# Fitting a nanobody to a DUF402 protein

How can a binder cover hydrophobic side chains that lie among charged ones? That is the problem at this site on a DUF402 domain-containing protein from a Chloroflexota bacterium, where a helix lies beside a strand and loop. All structures and binding effects here come from prediction, not laboratory testing.

Target sequence: MTPQRRFAAGEVVAWRNCPRDASGRHGPSFAIGMRVVRDEPGELVLYRGQGYPMRRRNSERGTVPGFRHQPVRRLLDGWAVVPEWSRSHVLLVMDPNGKHATSLFSNATTGAPEFWYVDLIGPVARRGACLDFLEDGLDVVIELDLRRWKFKDADELEWNVTNGVYNRAEADALYAEGEAAVAELIRSRARFEQWLAWTPDPSWEPPQMPAGWDAV

Starting nanobody: DVQLQESGGGSVQAGGSLTLSCTASGLIFDDTNMGWYRQAPGKERELIATIIGDDLILYKDSVQGRFIITRDNTGDNTKSTVTLQMNRLKPEDTAVYYCNTLNFRELQRTWGQGTRVTVSS

Computed backbone of the complex, before any changes:
Amino acid sequence: MTPQRRFAAGEVVAWRNCPRDASGRHGPSFAIGMRVVRDEPGELVLYRGQGYPMRRRNSERGTVPGFRHQPVRRLLDGWAVVPEWSRSHVLLVMDPNGKHATSLFSNATTGAPEFWYVDLIGPVARRGACLDFLEDGLDVVIELDLRRWKFKDADELEWNVTNGVYNRAEADALYAEGEAAVAELIRSRARFEQWLAWTPDPSWEPPQMPAGWDAV
Amino acid sequence: DVQLQESGGGSVQAGGSLTLSCTASGLIFDDTNMGWYRQAPGKERELIATIIGDDLILYKDSVQGRFIITRDNTGDNTKSTVTLQMNRLKPEDTAVYYCNTLNFRELQRTWGQGTRVTVSS
């Protein structure tokens, strides 16, 4: 893929999880319209507020009880609106060439920061207004003061190991990535803590999805 | 190239204390987390405590306030000892405890051989 230009602050992008289905076809399964806060070498910062658009691609998925993230068996044509579900503003901070993204969740009504959240993802691919990634099935939740944390969905990951979706080495690598992400958050505390006082530009209304957001 | 030597463990009645120790050599101090996972019979291995550098400590909720992890680097920054002081032990703390190091820049983890802790009612 050819590298593209960096986005300006306030531009709208589509943040898209792009799994590979059982037939080897891959493309976006989920897309969120987000605003760029910063796009510099080694640092991409995106913002999602209430009312920001979210779309789910029609798909056939696994039916593993209790899982938040069912595996995609087959991507289908068409998209559905995902109803508003967020009570939070989310500021997503990452190295787009890295293996995780760290988010600050804040109360949408009061603006108060609540906690940090780490998604384990592959490197971000840029295509037009789309930012494409693949999210793995383990997350980290970290208290705001960086004193306590836990893995989230570890039971899903361990179930996937038992059922042959991941082998033990793959699962161990995800735990290591989660620990490394926590280590980075703590080592780079000042970089992340600058965002605790950050607020979105008051002129930023919920955007429309950018042109090409649904490209496959 | 990281070498781990574990010590400590054993059997204790509920309410007692034990101390585990683990010395790692062949590491680069600033790039390495050290800590303990544990695995009870029939259960999955779980992270108990991790120390990053010499003062950034994370605990699993169920041991917070009862377990204390400390790390001591002596000499030339290629050797580090971590200590897990386990207080007010409960039968549910019965497990094999695995010292480990994680080089978080290279994502290389090294496991100890495991140390059995048994807490009787």
């Amino acid at each position: 893929m050819t590298p593209q230009r960096r986005f300006a602050a306030g531009e709208v992008v589509a943040w898209r999880n792009c799994p590979r289905d059982a037939s080897g076809r891959h493309g976006p399964s989920f897309a969120i319209g987000m605003r760029v806060v910063r796009d510099e070498p080694g640092e991409l910062v995106l913002y999602r507020g209430q009312g920001y658009p979210m779309r789910r691609r029609n798909s056939e998925r696994g039916t593993v009880p209790g899982f938040r993230h069912q595996p995609v068996r087959r991507l289908l044509d068409g998209w559905a609106v995902v109803p508003e579900w967020s009570r939070s503003h989310v500021l997503l901070v990452m190295d787009p060439n890295g293996k995780h993204a760290t988010s600050l969740f804040s109360n949408a009504t009061t603006g108060a920061p609540e906690f940090w959240y780490v998604d384990l993802i592959g490197p971000v691919a840029r295509r037009g207004a789309c930012l494409d990634f693949l999210e793995d099935g383990l997350d980290v939740v970290i208290e705001l003061d960086l004193r306590r944390w836990k893995f989230k969905d570890a039971d899903e990951l361990e179930w996937n190991v038992t059922n042959g979706v991941y082998n033990r080495a793959e699962a161990d690598a995800l735990y290591a990535e989660g620990e490394a992400a926590v280590a980075e958050l703590i080592r780079s505390r000042a970089r992340f803590e600058q965002w605790l006082a950050w607020t979105p530009d008051p002129s930023w209304e919920p955007p429309q999805m950018p042109a090409g957001w649904d490209a496959v | 190239d990281v070498q781990l030597q574990e010590s400590g463990g054993g059997s204790v009645q509920a309410g007692g204390s034990l101390t585990l120790s683990c010395t790692a050599s062949g590491l680069i101090f600033d790039d390495t987390n050290m800590g303990w996972y544990r695995q009870a019979p029939g259960k999955e291995r779980e992270l108990i405590a991790t120390i990053i550098g010499d003062d950034l400590i994370l605990y699993k909720d169920s041991v917070q306030g009862r377990f204390i992890i400390t790390r001591d680097n002596t000499g030339d920054n290629t050797k580090s000892t971590v200590t897990l002081q386990m207080n007010r032990l409960k039968p549910e703390d019965t497990a094999v405890y695995y010292c480990n190091t994680l080089n978080f820049r290279e994502l290389q983890r090294t496991w100890g051989q495991g140390t059995r802790v048994t807490v009787s009612s």

Numbering is sequential along each chain, not by an antibody scheme. Every substitution is in the binder, and each variant is compared with the baseline, the best design so far.

## The three CDR loops

Q: L58 in CDR2 rests against target W149, V182 and I186. Would L58N be worth keeping?

A: No, predicted binding declines sharply, and no reliable pose emerges. A polar amide probably covers this hydrophobic patch poorly.

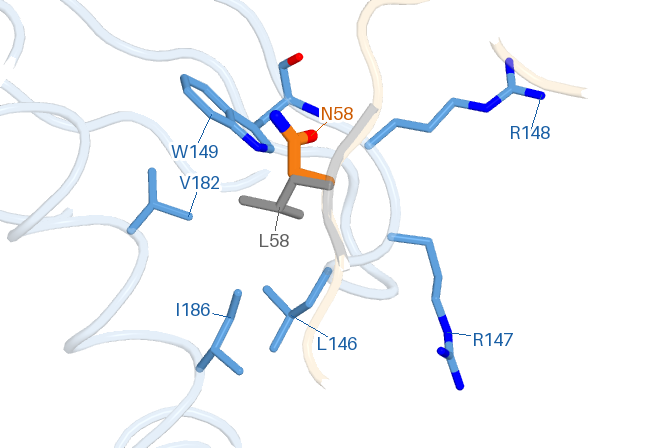
L58N overlaid on the earlier pose near target W149, V182 and I186, with the old side chain gray, the new orange and target residues blue. In every panel, a dashed line is a polar contact in that particular model; only those that persist from model to model count as bonds in the text.

Q: N33 in CDR1 only grazes target E179 and A183. What happens with N33S?

A: Predicted binding improves, and S33 joins the baseline. Its hydroxyl hydrogen-bonds to E179, which the shorter side chain seems well placed to reach. Binder I57 also gains backbone hydrogen bonds with target R147 and W149, while binder F104 trades target R187 for E179.

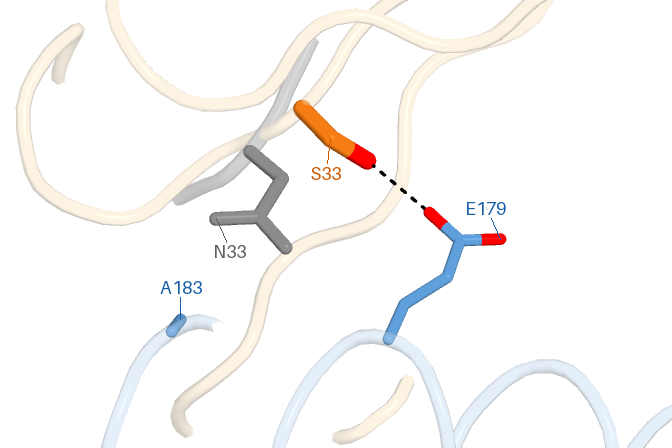
N33S beside target E179 and A183.

Q: L102 in CDR3 lies against A176 and E179 on the target helix. Can L102Y be regarded as beneficial?

A: No, it is predicted to be highly detrimental. The model finds no dependable pose, perhaps because the ring needs more room than leucine.

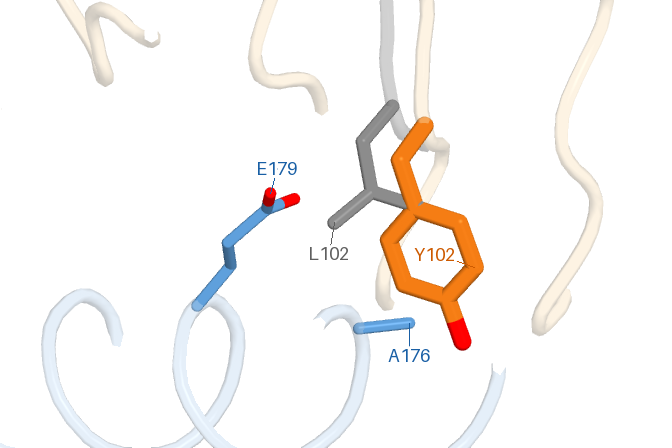
L102Y beside target A176 and E179.

Q: D31 in CDR1 has no lasting target contact. Does D31G weaken or strengthen the grip?

A: It weakens the predicted grip. Glycine makes no steady contact either, yet binder I57 loses its backbone bonds and binder L56 leaves target V182. The contacts leave the cause unclear, though a more flexible loop could disturb its neighbors.

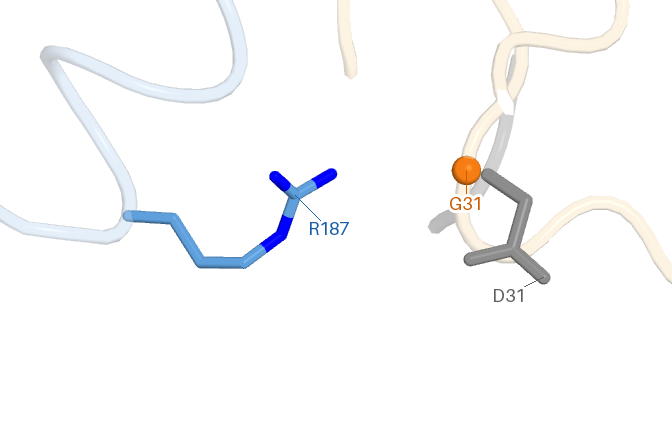
D31G with target R187.

Q: Is L102R, replacing the leucine on target A176 and E179, expected to enhance or reduce affinity?

A: It is expected to reduce it greatly, leaving no trustworthy pose despite the nearby acid. Together with tyrosine, this suggests a space suited to a compact, nonpolar side chain.

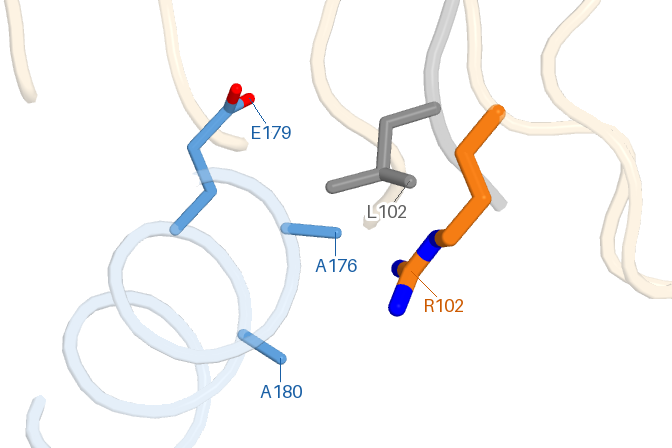
L102R overlaid on the earlier pose near target A176, E179 and A180.

## The strand edge and helix face

Q: I57 in CDR2 pairs its backbone with target R147 and W149. If I57T were adopted, would it be worth keeping?

A: Yes, predicted binding improves, and T57 enters the baseline. Both backbone bonds persist, although binder L107 loses contact with target E177. Threonine keeps the branched shape that suits strands and adds a hydroxyl, but these contacts do not establish why it helps.

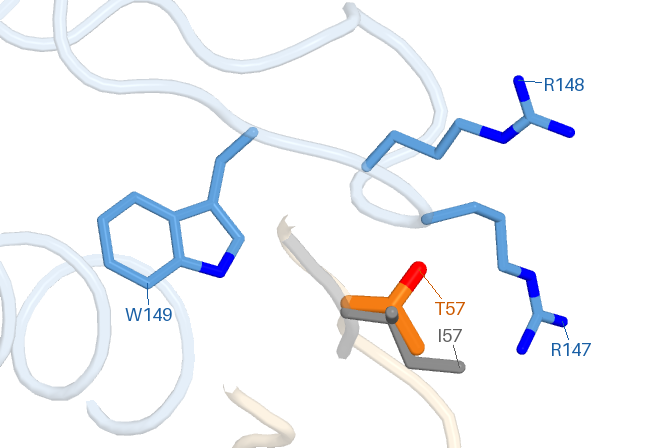
I57T alongside target R147, R148 and W149.

Q: L107 in CDR3 now only brushes target A176, E177 and A180. What happens with L107Y?

A: Predicted binding deteriorates greatly, even though tyrosine settles against target K99, E177 and A180. Its bulk may compromise the fit of CDR3.

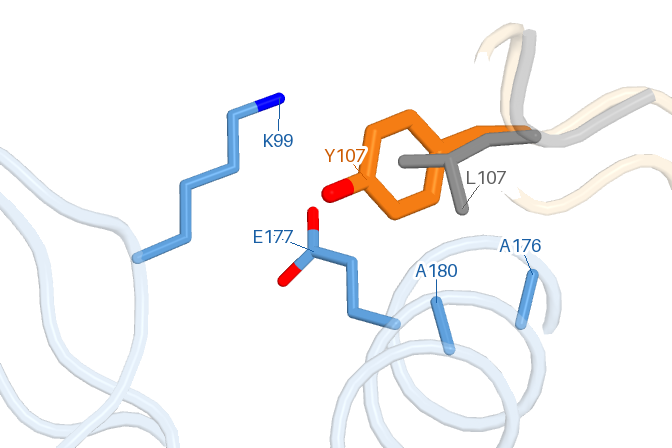
L107Y near target K99, A176, E177 and A180.

Q: S33 hydrogen-bonds to target E179. Can S33Y be considered beneficial?

A: No, the predicted harm is severe, with no reliable pose. Tyrosine carries its hydroxyl much farther out, and its ring probably crowds the helix.

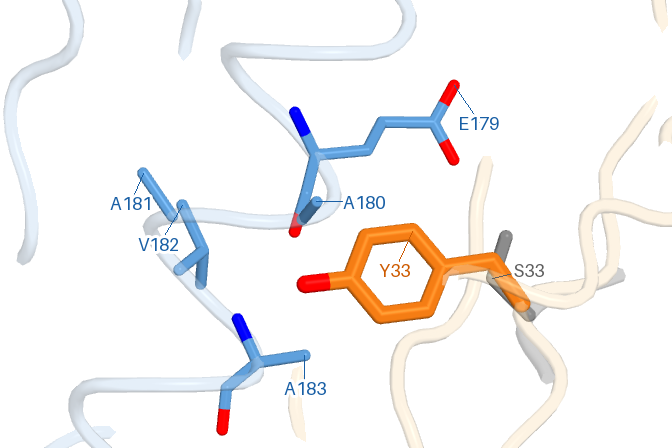
S33Y overlaid on the earlier pose beside target E179 through A183.

Q: In the current baseline, L58 lies on target W149, K150 and F151. Does L58D weaken or strengthen the grip?

A: It weakens the predicted grip considerably. Aspartate touches W149 and forms a salt bridge with K150, but loses F151, while binder L56 gives up several packing contacts. The charge pair apparently cannot repay the lost hydrophobic cover.

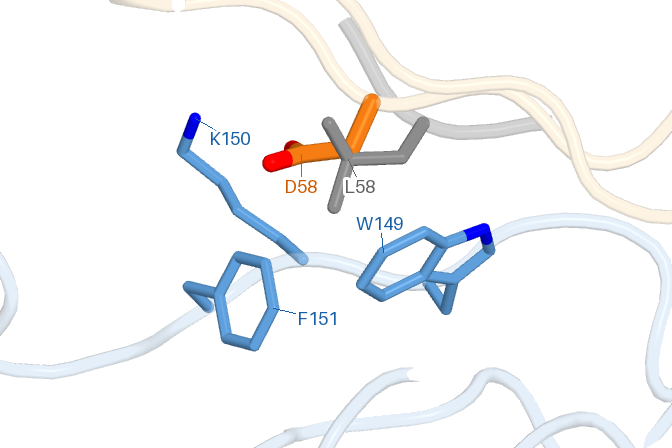
L58D against target W149, K150 and F151.

Q: Is L107F, replacing the leucine that skims target A176, E177 and A180, expected to enhance or reduce affinity?

A: It is expected to reduce it greatly, although the ring contacts all three. Both aromatics fare badly, which points to ring size or shape more than tyrosine's hydroxyl.

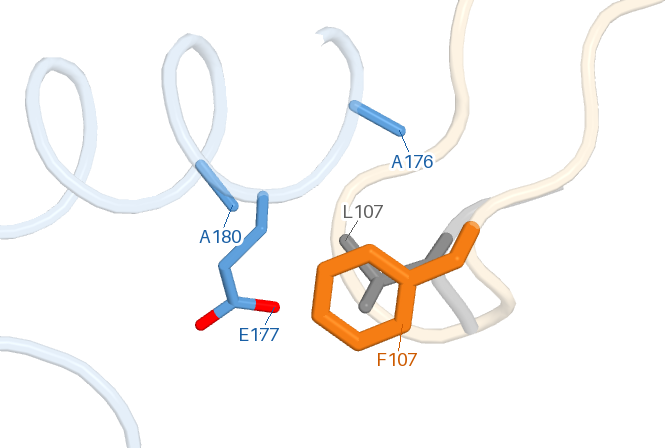
L107F against target A176, E177 and A180.

Q: R109 in CDR3 forms a salt bridge with target E179. Would R109F be worth adopting?

A: No, predicted binding falls steeply, and the pose becomes uncertain. Phenylalanine offers the acid neither charge nor a hydrogen bond, a likely cause.

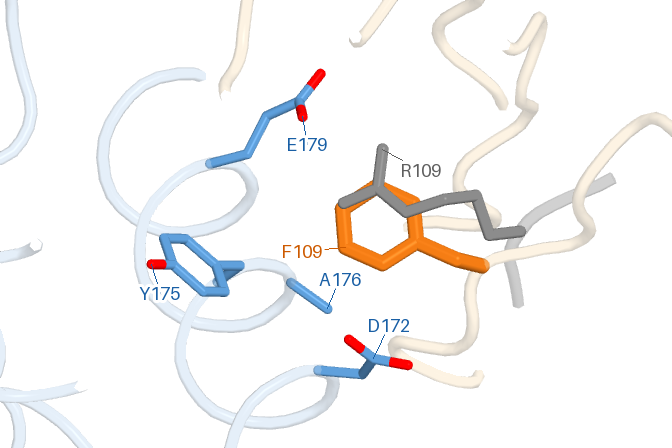
R109F near target D172, Y175, A176 and E179.

## The target's loop and charged side chains

Q: L56 in CDR2 touches target R147, R148, W149, V182 and I186. What happens with L56E?

A: Predicted binding deteriorates markedly. Glutamate keeps only I186 and forms a salt bridge with target R189, while framework E44 loses its bridge to target R168. The long, charged side chain may be drawn away from the loop and strand.

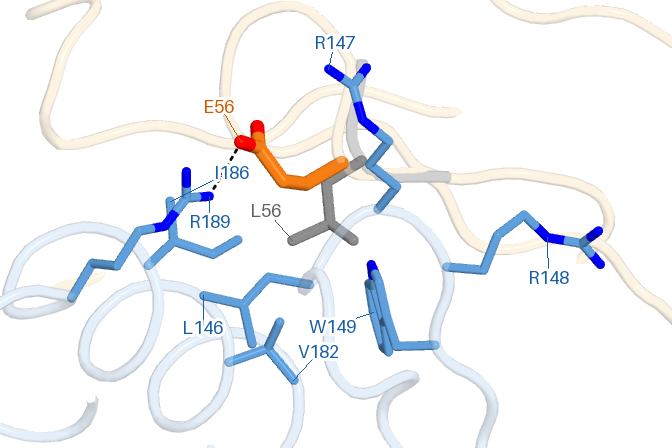
L56E among target R147, R148, W149, V182, I186 and R189.

Q: Can R109Y, replacing the arginine paired with target E179, be regarded as beneficial?

A: No, it is predicted to be strongly detrimental. Tyrosine hydrogen-bonds to E179 and rests on target A176, but both neutral rings do poorly, suggesting that the positive charge matters.

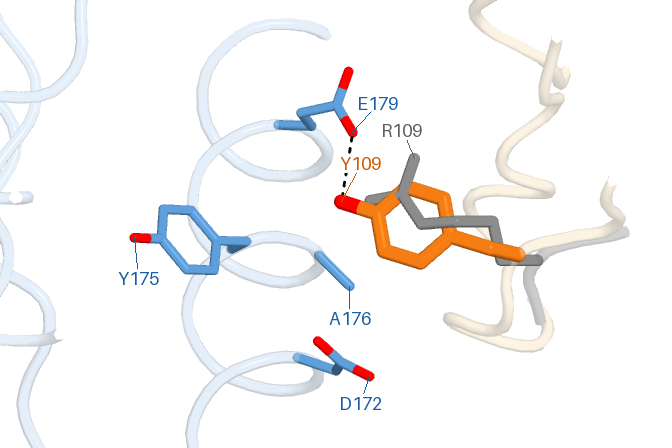
R109Y near target D172, Y175, A176 and E179.

Q: Does L58E, replacing the leucine on target W149, K150 and F151, weaken or strengthen the grip?

A: It greatly weakens the predicted grip. Glutamate retains W149 and K150, and binder Y59 gains a backbone hydrogen bond to K150, but the F151 contact disappears. As with asparagine and aspartate, polarity seems ill suited here.

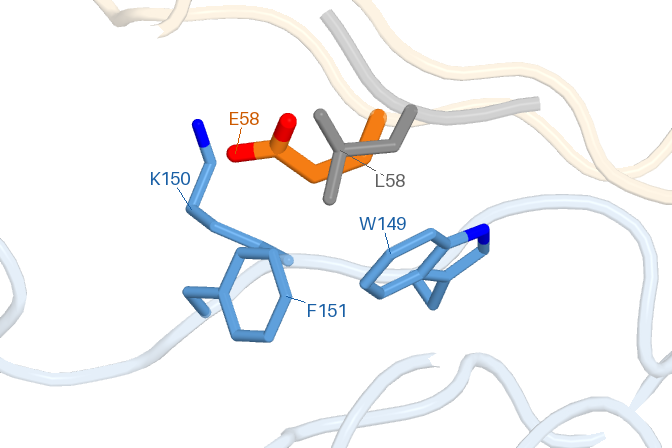
L58E against target W149, K150 and F151.

Q: L56 spans target R147, R148, W149, V182 and I186. Is L56S expected to enhance or reduce affinity?

A: It is expected to enhance it greatly, and S56 joins the baseline. Serine hydrogen-bonds to target W149 and the backbone of target L146. Binder I52 gains contact with target I186, and binder L107 regains target E177. A small hydroxyl probably fits where leucine cannot hydrogen-bond and glutamate is too long.

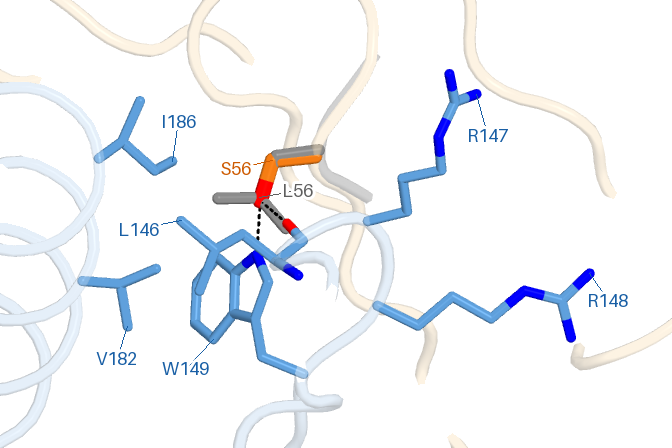
L56S near target L146, R147, R148, W149, V182 and I186.

## Around target W149 and E179

Q: L58 still covers target W149, K150 and F151. Would L58W be worth keeping?

A: No, predicted binding declines. Tryptophan keeps all three contacts, but framework L47 switches from target F151 to Y175. Hydrophobicity may explain why the loss is milder than with polar residues, while the extra bulk seems to disturb neighbors.

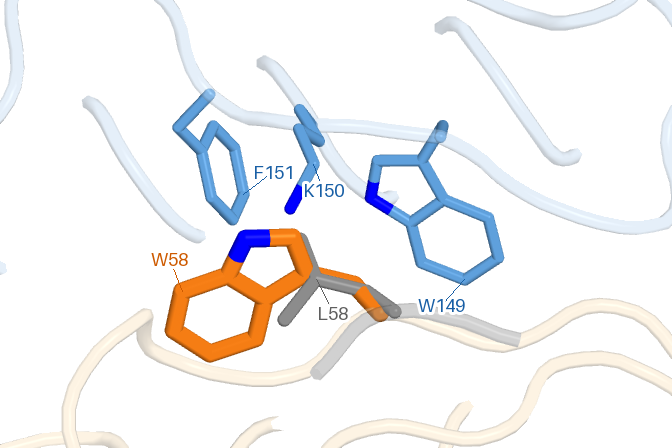
L58W against target W149, K150 and F151.

Q: T50 in CDR2 sits against target W149 and E179. What happens with T50E?

A: Predicted binding deteriorates drastically, with no dependable pose. A larger, negative side chain beside E179 probably brings both crowding and repulsion.

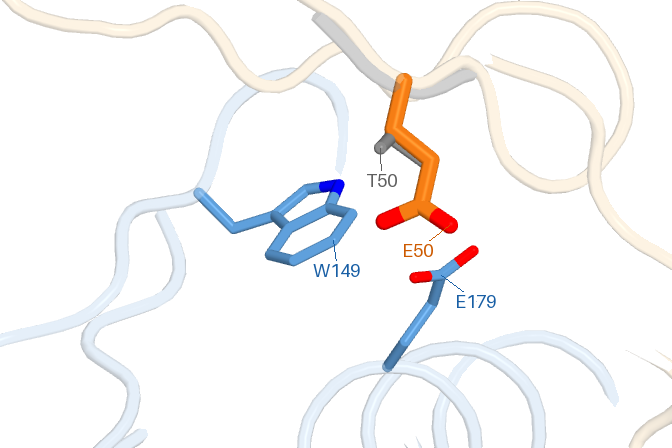
T50E overlaid on the earlier pose near target W149 and E179.

Q: Can S33P, replacing the serine bonded to target E179, be regarded as beneficial?

A: No, it is predicted to be very detrimental. Proline makes no lasting contact and the pose shifts, costing binder T57 a hydrogen bond to target R147, binder L102 its contact with E179, and binder L107 its contact with target E177. Proline cannot donate a hydrogen bond and may also distort CDR1.

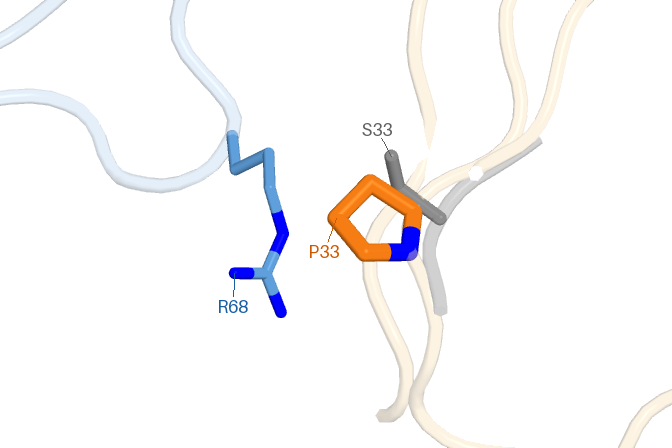
S33P with target R68, the old binder overlaid on the new pose.

## What this target wants

The best design combines N33S, I57T and L56S. It has a confidently modelled interface and is predicted to bind far better than the starting nanobody.

Final nanobody: DVQLQESGGGSVQAGGSLTLSCTASGLIFDDTSMGWYRQAPGKERELIATIIGDDSTLYKDSVQGRFIITRDNTGDNTKSTVTLQMNRLKPEDTAVYYCNTLNFRELQRTWGQGTRVTVSS

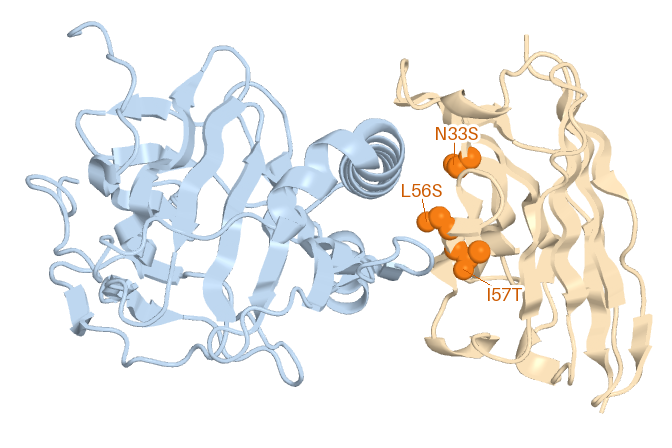
The final complex, with the target pale blue, the binder pale orange and the changed side chains as orange spheres.

Along the target's loop and strand, the predictions favor small hydroxyl residues followed by a leucine. Binder S56 bonds to target L146 and W149, binder T57 pairs with the backbone of target R147 and W149, and binder L58 covers target W149, K150 and F151.

Around target E179, they favor a short donor at binder position 33, a positive charge at 109, and compact side chains at 50 and 102. Binder I52 and F104 add hydrophobic cover on the helix, and binder E44 pairs with target R168, though these positions are untested.

The predictions discourage aromatic rings at binder positions 33, 102, 107 and 109, acids at 50, 56 and 58, and asparagine or tryptophan at 58. Arginine at 102, proline at 33 and glycine at 31 also fare poorly. In these models, a new salt bridge or extra contact does not by itself make a better design.